Interviewer: The target is a PDZ domain-containing protein from Acidipila sp. EB88, and the binder is a nanobody.

Target sequence: MAEFFGVHTRGGLLVTVVNAGSPAANAGLAAGDVIVRASNRPVNSRSALAHAIRIGKGDAIPLAVLRDHREFILTLLPEKRKKF

Starting nanobody: QVQLQESGGGLVQAGDSLRLSCAASGRTSSIGNMGWFRQAPGKEREFVAASYVSENYADSVKGRFTISRNNAKNTVYLQMNSLKPEDTAVYYCVAADFLARVLVGDPRSYAYWGQGTQVTVSS

Backbone model:
């Protein structure tokens, strides 16, 4: 998982906490950011983001994020699943 | 490395349309954001449009310009309608690496720049 906490809003997924050293932190997500798209999909919930990550099968996921009314593009590199 | 080559610039009259193209070559699999900046004489470079996860436009061109992208050809296009003399500038194609953090309107976010193509709009 990207190890951040967020809340559903009408405008997207509001990031509330980003764990240090996480994939979200490494991508440059910060508390107060609103994730609006992941890849080619609008997102407004943790489940929509998790779905985008699953479809990407561990590949890099570009995120469109609103910060101070400006659009940033960040790239999330999810942790790879462990083999059993 | 990535190389960007613009084409389609020229001299047109106010009210005309023009379509710019930008083809990327080299390590094109590393390209994320692509877009356009412009620079008029005596002015700083100005954001025009960008395409990646979403399409973004400068307020001055919204409704008149449309960015589109053909990822199979690594090419981005700028359709410029209802051109005004104020649109006269050198138009630069830009690209950022897919891992780069991009503030969409900031020229410092883009590592790759084309040579530019001149667009001149006469009244």
């Amino acid at each position: 998982m990207a190890e951040f906490f967020g809340v559903h809003t009408r405008g997207g997924l509001l990031v509330t906490v980003v764990n240090a050293g996480s994939p979200a932190a490494n991508a440059g997500l910060a508390a107060g950011d609103v994730i609006v798209r992941a890849s080619n999909r609008p997102v407004n919930s943790r489940s929509a983001l998790a779905h985008a990550i699953r479809i990407g099968k561990g590949d890099a996921i570009p995120l469109a994020v609103l910060r101070d009314h400006r659009e940033f593009i960040l790239t999330l590199l999810p942790e790879k699943r462990k083999k059993f | 490395q990535v190389q960007l080559q613009e084409s389609g610039g020229g001299l047109v009259q106010a009210g005309d349309s023009l379509r710019l193209s930008c083809a990327a070559s080299g390590r094109t699999s590393s390209i994320g954001n692509m877009g356009w900046f412009r620079q008029a004489p005596g002015k700083e470079r100005e954001f025009v449009a960008a395409s990646y996860v979403s399409e973004n436009y400068a307020d001055s061109v919204k409704g008149r310009f449309t960015i589109s992208r053909n990822n199979a050809k690594n090419t981005v296009y700028l359709q410029m309608n209802s051109l005004k003399p104020e649109d006269t500038a050198v138009y630069y194609c830009v690209a950022a690496d897919f891992l780069a953090r991009v503030l969409v309107g900031d020229p410092r976010s883009y590592a790759y720049w084309g040579q530019g193509t001149q667009v001149t709009v006469s009244s």

Structures and outcomes alike are computed here, not measured, so better or worse binding always means predicted binding.

Counting residues sequentially along each chain, can you tell me whether Tyr52Asn, Leu99Ile and Leu103Val, made together, improve or worsen binding to the target?

Designer: Tyr52 sits in the binder's CDR2 and packs against the target's Pro62 and Ile73. The other two are in CDR3: Leu99 rests on target residues Thr75 and Leu77, and Leu103 on Arg70 and Phe72. The trio is predicted to worsen binding by a wide margin, so the starting design remains the working design. None of the three new side chains settles into a reliable position. All three replacements trim side chains that cover the target, which may be the trouble, but the variant can't say which one matters most.

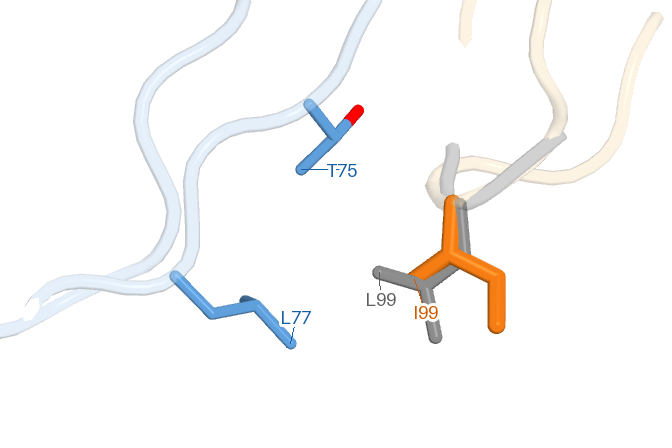
Leu99Ile near target residues Thr75 and Leu77, with the old side chain gray, the new one orange and the target's residues blue; the variant is laid onto the earlier design's pose. In every panel, a dashed line is a polar contact in that particular model; the text counts only contacts that most of the models share.

Interviewer: Take position 99 alone, then. Is binding impaired by Leu99Tyr?

Designer: The old residue is the same CDR3 leucine, lying on the target's Thr75 and Leu77. Yes, binding is predicted to be impaired, and heavily; the leucine stays. Tyr99 finds no dependable placement on the target. My inference is that this spot suits a compact greasy side chain better than a bulky ring carrying a polar hydroxyl.

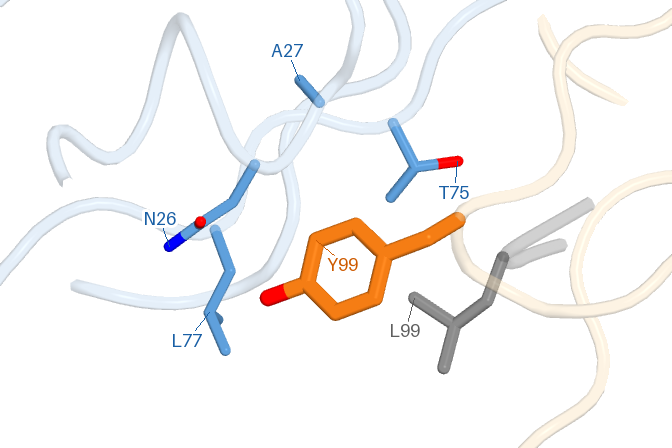
Leu99Tyr, with target residues Asn26, Ala27, Thr75 and Leu77.

Interviewer: Back to CDR2. Does Tyr52Asp hurt the binder's binding?

Designer: Tyr52 is the residue that covers Pro62 and Ile73 on the target, both nonpolar. Yes, the prediction is that it hurts binding badly, and the working design keeps its tyrosine. Asp52 has no trustworthy contacts to report. A likely reason is that a small, negatively charged side chain is a poor replacement for an aromatic ring against a nonpolar surface.

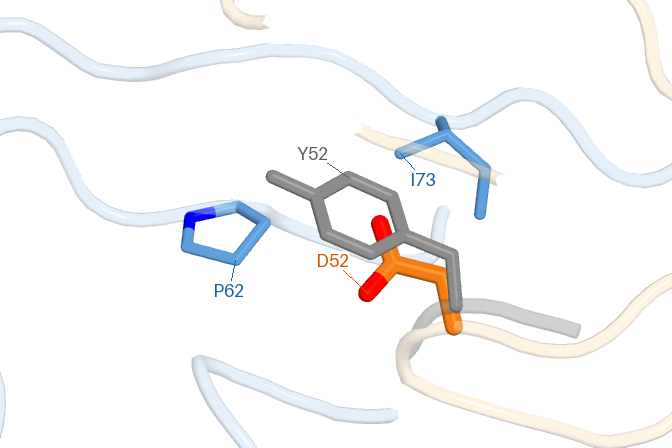
Tyr52Asp, with target residues Pro62 and Ile73.

Interviewer: Kindly let me know what you would expect Tyr52Leu, Leu99Gly and Val102Asn, as a set, to do to the strength of binding, if anything.

Designer: Tyr52 and Leu99 make the contacts already described. Val102, in CDR3, is different: its backbone hydrogen-bonds with the backbone of the target's Ile73. The set would probably weaken binding, and by a lot, so none of it is carried forward. The computed interface gives no firm position for any of the three. Glycine has no side chain with which to cover Thr75 and Leu77, which probably contributes, but the loss can't be divided among the replacements. In particular, this isn't a clean test of leucine at 52.

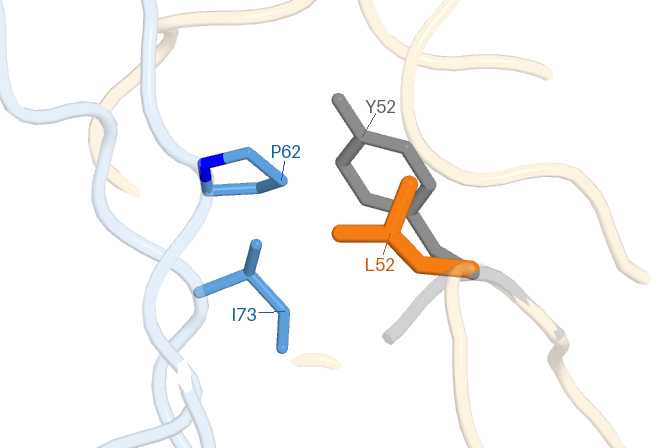
Tyr52Leu near target residues Pro62 and Ile73, with the variant laid onto the earlier design's pose.

Interviewer: Label the Leu103Trp variant as gain, loss, or neutral with respect to binding.

Designer: Leu103 is the CDR3 residue that lies on the target's Arg70 and Phe72. Predicted label: gain, and a large one. Trp103 joins the working design. It keeps both of those contacts and adds Arg67. Nearby, the binder's Arg101 now packs on Phe72 instead of Leu74. The simplest inference is that a broad aromatic side chain covers more of this patch, which combines a phenylalanine with two arginines.

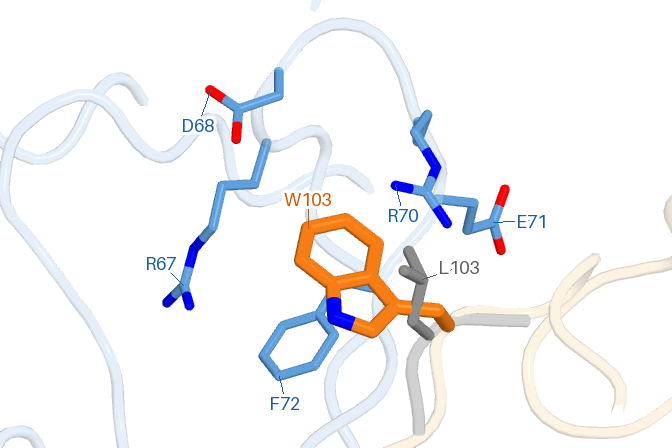
Leu103Trp, with target residues Arg67, Asp68, Arg70, Glu71 and Phe72.

Interviewer: I am working through a panel of designs and would really appreciate your view: does Gly105Arg make the binder stick better to the target?

Designer: Gly105 is near the end of CDR3 and has no lasting contact with the target. Yes, binding is predicted to improve, plainly though not dramatically, and Arg105 is carried forward. The puzzle is that Arg105 has no lasting contact in this model either. The contacts therefore don't explain the gain, and I'd leave it at that.

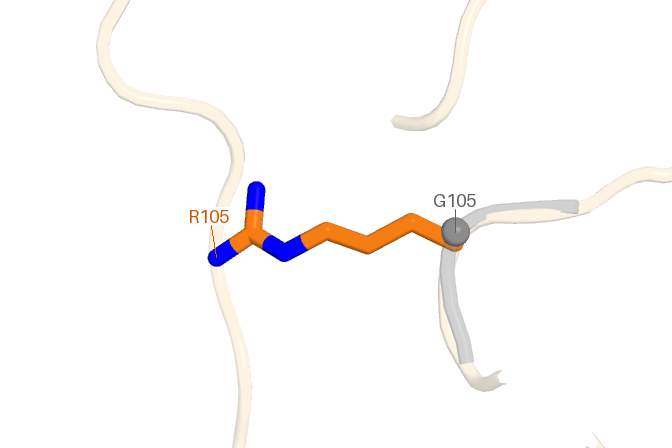
Gly105Arg, where no target residue is close enough to be drawn.

Interviewer: Can you tell me whether Arg101Gly improves or worsens binding to the target?

Designer: Arg101, in CDR3, does two jobs. Its side chain hydrogen-bonds to the backbone of the target's Asn26 and Ala27, and it also packs on Phe72. The replacement is predicted to worsen binding severely, so Arg101 stays. Gly101 only grazes Phe72 and Ile73. Val53 of the binder picks up a contact with the target's Ser39, which evidently doesn't compensate. Losing the long side chain, and its hydrogen bonds with it, is the probable cause.

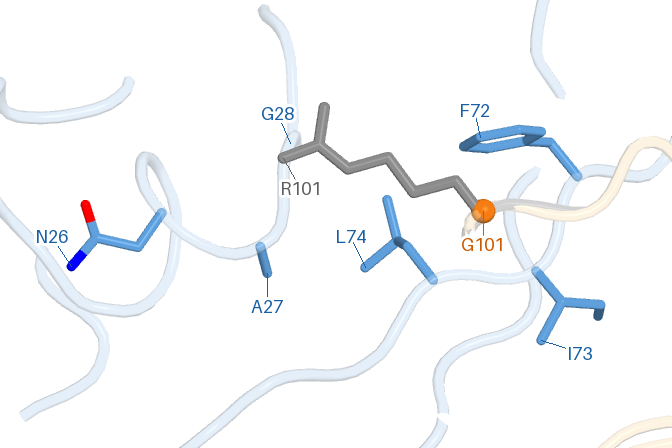
Arg101Gly, with target residues Asn26, Ala27, Gly28, Phe72, Ile73 and Leu74.

Interviewer: What if the side chain stays large but loses its charge? Is binding impaired by Arg101Phe?

Designer: The starting point is the same: hydrogen bonds to the backbone of Asn26 and Ala27, plus packing on Phe72. Yes, impaired, according to the prediction, though less drastically than with glycine. The working design is unchanged. Phe101 does pack well, on the target's Phe72 and Leu74, but it can't replace the hydrogen bonds. That suggests greasy contact recovers part of what arginine provides here, not all of it.

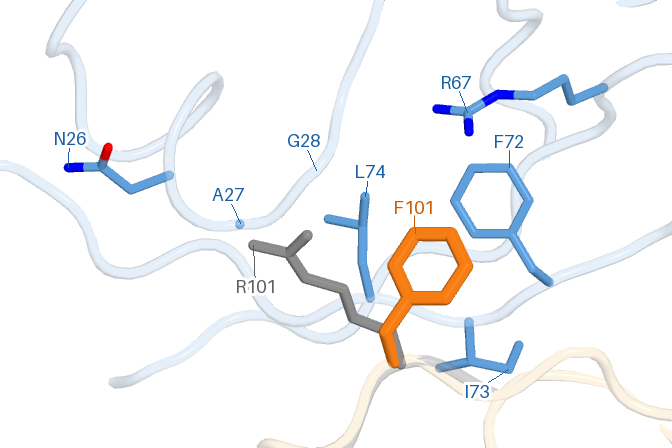
Arg101Phe, with target residues Asn26, Ala27, Gly28, Arg67, Phe72, Ile73 and Leu74.

Interviewer: Now a reversal in the current background. Does Trp103Leu hurt the binder's binding?

Designer: Trp103 covers Arg67, Arg70 and Phe72 on the target. Yes, it is predicted to hurt binding, by a large margin, and the tryptophan is retained. Leu103 still reaches Arg70 and Phe72 but loses Arg67, and the binder's Phe98 gives up its packing on Ala60. This mirrors the earlier change from leucine to tryptophan, which supports the idea that the wider aromatic surface matters at 103.

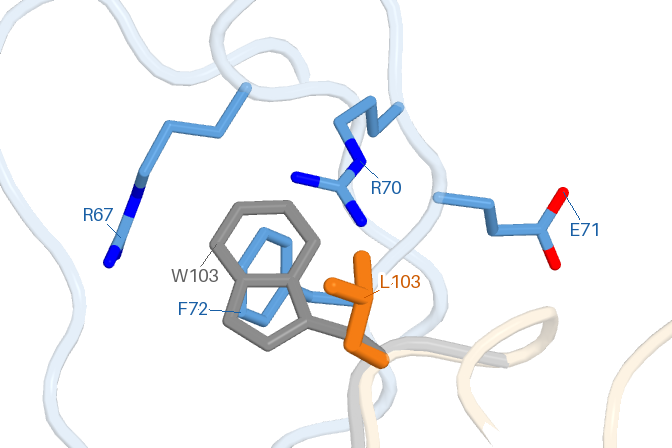
Trp103Leu, with target residues Arg67, Arg70, Glu71 and Phe72.

Interviewer: Kindly let me know what you would expect Ala100Leu to do to the strength of binding, if anything.

Designer: Ala100 lies in the middle of CDR3 and makes only glancing contact with the target's Ile73. The replacement would probably weaken binding, and strongly, so alanine stays. Leu100 makes the same glancing contact. Around it, Phe98 gains packing on Thr75 while Leu99 loses its own packing there. That exchange doesn't account for so large a loss. Perhaps the extra bulk disturbs the loop, but the contacts don't establish it.

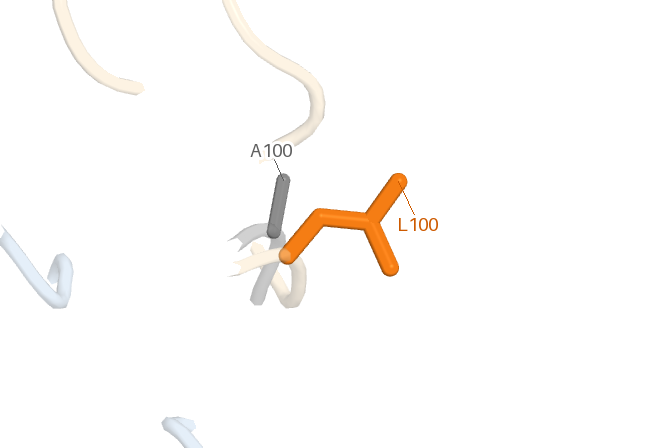
Ala100Leu, where no target residue is close enough to be drawn; the old binder is laid onto the new pose.

Interviewer: Label the Val53Ala variant as gain, loss, or neutral with respect to binding.

Designer: Val53 is in CDR2. Its backbone hydrogen-bonds to the target's Arg37, and its side chain packs on Arg37, Pro62, Ala64 and Ile73. Predicted label: loss, a large one, so valine remains in place. Ala53 packs only on Ile73, and the hydrogen bond to Arg37 disappears. Asn33, in the binder's CDR1, gains a contact with Ile73, but that is little in return. The smaller side chain probably leaves too much of the nonpolar surface uncovered.

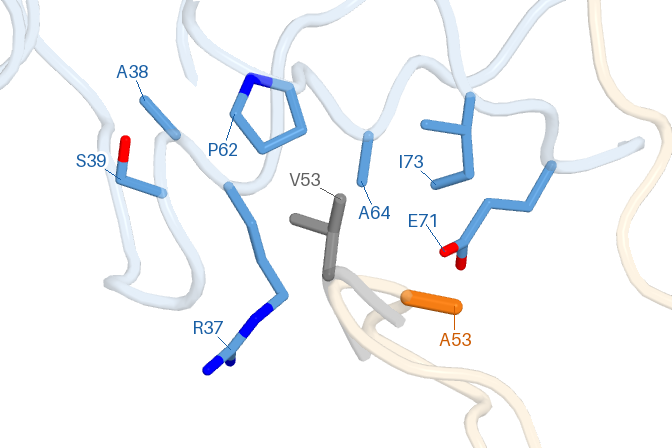
Val53Ala, with target residues Arg37, Ala38, Ser39, Pro62, Ala64, Glu71 and Ile73.

Interviewer: I'd value your view on a triple: do Asn33Ile, Val53Ile and Asn56Phe make the binder stick better to the target?

Designer: Asn33, in CDR1, barely meets the target's Ile73. Val53 makes the contacts just listed. Asn56, in CDR2, hydrogen-bonds to the target's Glu71. Yes, the set is predicted to improve binding, a plain gain, and all three replacements enter the working design. Ile33 still only brushes Ile73. Ile53 keeps the backbone hydrogen bond to Arg37 and packs on Arg37, Ser39, Pro62, Leu63 and Ala64. Phe56 packs on Glu71 and Ile73.

There are knock-on effects too. The binder's Arg105 now forms a salt bridge with Glu71, while Ser54 loses its hydrogen bond to Glu71 and Phe98 its packing on Ala60. More nonpolar coverage and the new charge pairing may both help, but the gain belongs to the set, not to any one member.

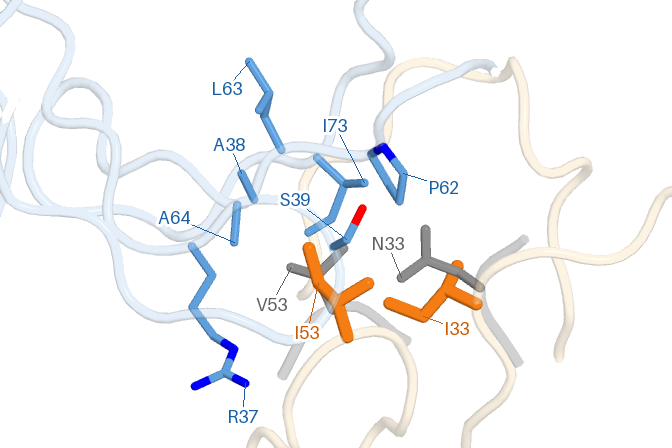
Val53Ile and Asn33Ile, with target residues Arg37, Ala38, Ser39, Pro62, Leu63, Ala64 and Ile73.

Interviewer: Can you tell me whether Phe98Gly, Val102Pro and Trp103Tyr together improve or worsen binding to the target?

Designer: All three are in CDR3. Phe98 makes a backbone hydrogen bond to the target's Thr75, Val102 pairs backbone to backbone with Ile73, and Trp103 covers Arg67, Arg70 and Phe72. The combination is predicted to worsen binding greatly, and none of it is kept. No new residue has a dependable position. Proline is a plausible contributor, since its backbone nitrogen has no hydrogen to offer a hydrogen bond, but the three effects can't be separated.

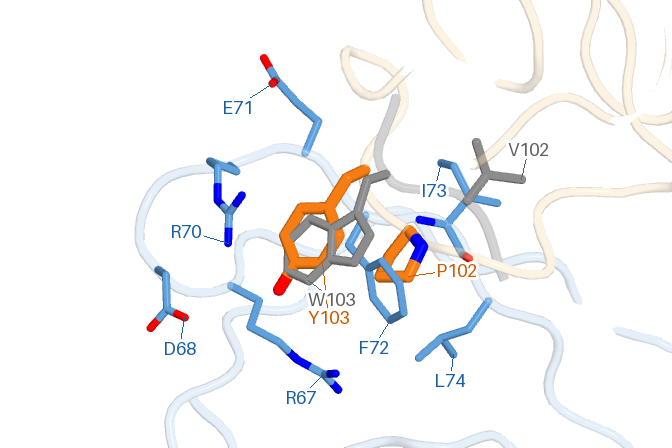
Trp103Tyr and Val102Pro, with target residues Arg67, Asp68, Arg70, Glu71, Phe72, Ile73 and Leu74; the variant is laid onto the earlier design's pose.

Interviewer: Let me isolate 102. Is binding impaired by Val102Tyr?

Designer: The valine's recorded link to the target is that backbone pairing with Ile73, not a side-chain contact. Yes, strongly impaired, the prediction says, so Val102 stays. Tyr102 has no settled place in the computed interface. Any residue but proline could in principle make the same backbone bond, so the much larger side chain is probably what the site fails to accommodate.

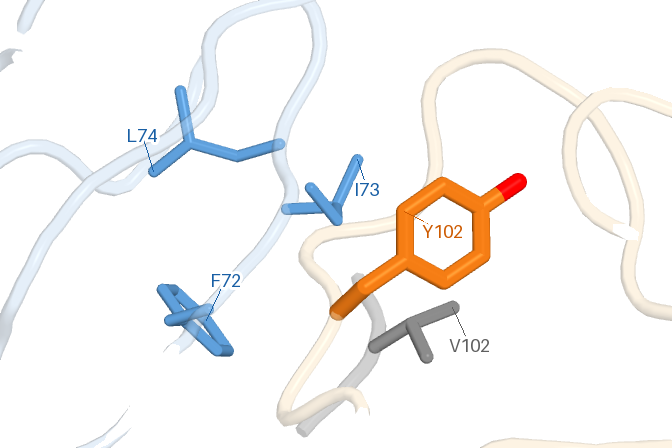
Val102Tyr, with target residues Phe72, Ile73 and Leu74; the variant is laid onto the earlier design's pose.

Interviewer: Does Phe56Leu hurt the binder's binding?

Designer: Phe56, in CDR2, packs on the target's Glu71 and Ile73. No, binding is predicted to be essentially unchanged. With nothing gained, the working design keeps phenylalanine. Leu56 still packs on Glu71 but no longer on Ile73. Both side chains are sizeable and nonpolar, which may be enough at this position.

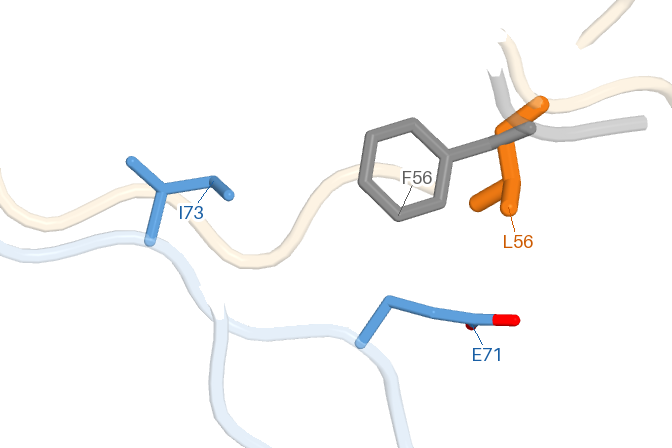
Phe56Leu, with target residues Glu71 and Ile73.

Interviewer: Kindly let me know what you would expect Ile33Tyr to do to the strength of binding, if anything.

Designer: Ile33 is the CDR1 residue that only brushes the target's Ile73. Tyrosine would probably weaken binding, by a large margin, so isoleucine stays. Tyr33 can't be placed with confidence. So slight an original contact doesn't explain the size of the loss. The larger, more polar side chain may simply be hard to fit.

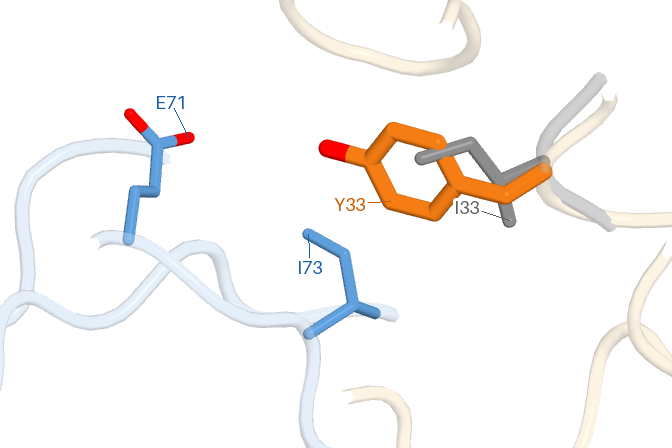
Ile33Tyr, with target residues Glu71 and Ile73.

Interviewer: Label the variant carrying Val102His, Val104Ile and Arg105Tyr as gain, loss, or neutral with respect to binding.

Designer: These sit side by side in CDR3. Val102 pairs with the backbone of Ile73. Val104 pairs with the backbone of Glu71 and packs on Glu71 and Ile73. Arg105 packs on Glu71 and forms the salt bridge with it. Predicted label: loss, a large one, and the working design stands. None of the three new residues is reliably placed. Tyrosine lacks the positive charge that pairs with Glu71, which may contribute, but the variant doesn't single out a culprit.

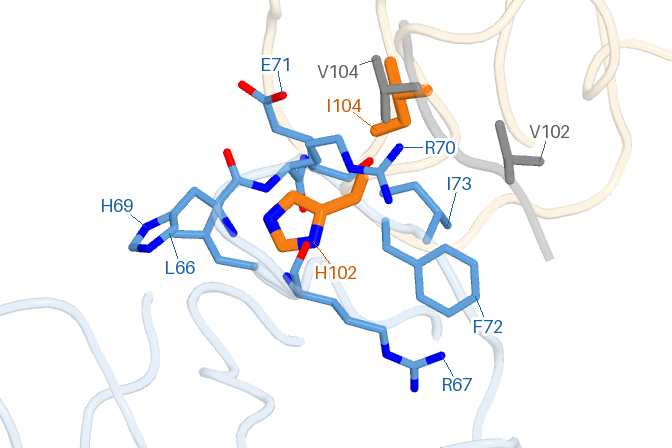
Val102His and Val104Ile, with target residues Leu66, Arg67, His69, Arg70, Glu71, Phe72 and Ile73; the variant is laid onto the earlier design's pose.

Interviewer: Which design is the overall best, then?

Designer: The one carrying Asn33Ile, Val53Ile, Asn56Phe, Leu103Trp and Gly105Arg. It is predicted to bind far better than the starting nanobody, though whether it really binds is unknown.

Final design: QVQLQESGGGLVQAGDSLRLSCAASGRTSSIGIMGWFRQAPGKEREFVAASYISEFYADSVKGRFTISRNNAKNTVYLQMNSLKPEDTAVYYCVAADFLARVWVRDPRSYAYWGQGTQVTVSS

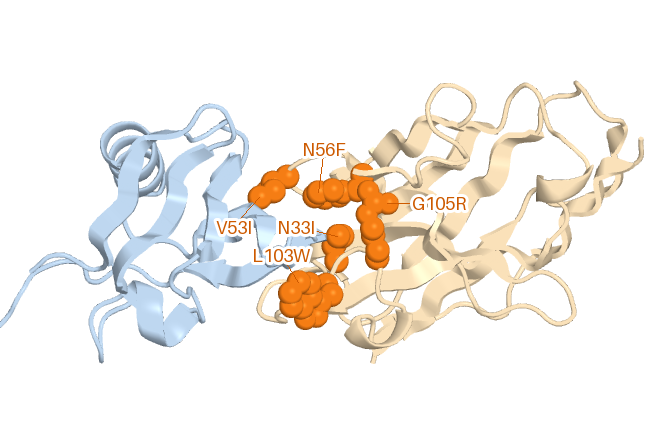
The whole final complex, with the target pale blue, the binder pale orange and the side chains that differ from the start shown as orange spheres.

Interviewer: So what does this target want from a binder?

Designer: The predictions favor a CDR3 that runs along target residues Glu71 to Thr75, with CDR2 covering the nonpolar surface around Pro62, Ala64 and Ile73.

In CDR3, position 103 has the clearest preference: tryptophan over leucine, tested in both directions. Position 101 favors arginine, which combines hydrogen bonds to Asn26 and Ala27 with packing on Phe72; phenylalanine is a partial substitute and glycine a poor one. Leucine suits 99, where tyrosine fails alone. Keep 100 small and 102 as valine, because leucine and tyrosine, respectively, are costly there. Arginine at 105 helps, and it later pairs with Glu71. Phe98 and Val104 are worth keeping for their backbone bonds, though their replacements were only tried in company.

In CDR2, tyrosine is favored at 52 and aspartate is to be avoided; asparagine and leucine failed there only within sets. Position 53 wants a branched nonpolar side chain, valine or isoleucine, rather than alanine. Position 56 accepts phenylalanine or leucine about equally. In CDR1, isoleucine at 33 arrived with a gain it shares with two other replacements, while tyrosine there is predicted to be harmful.

Broadly, avoid shrinking the side chains that cover nonpolar surface, putting negative charge against it, or adding bulk where the binder already sits close.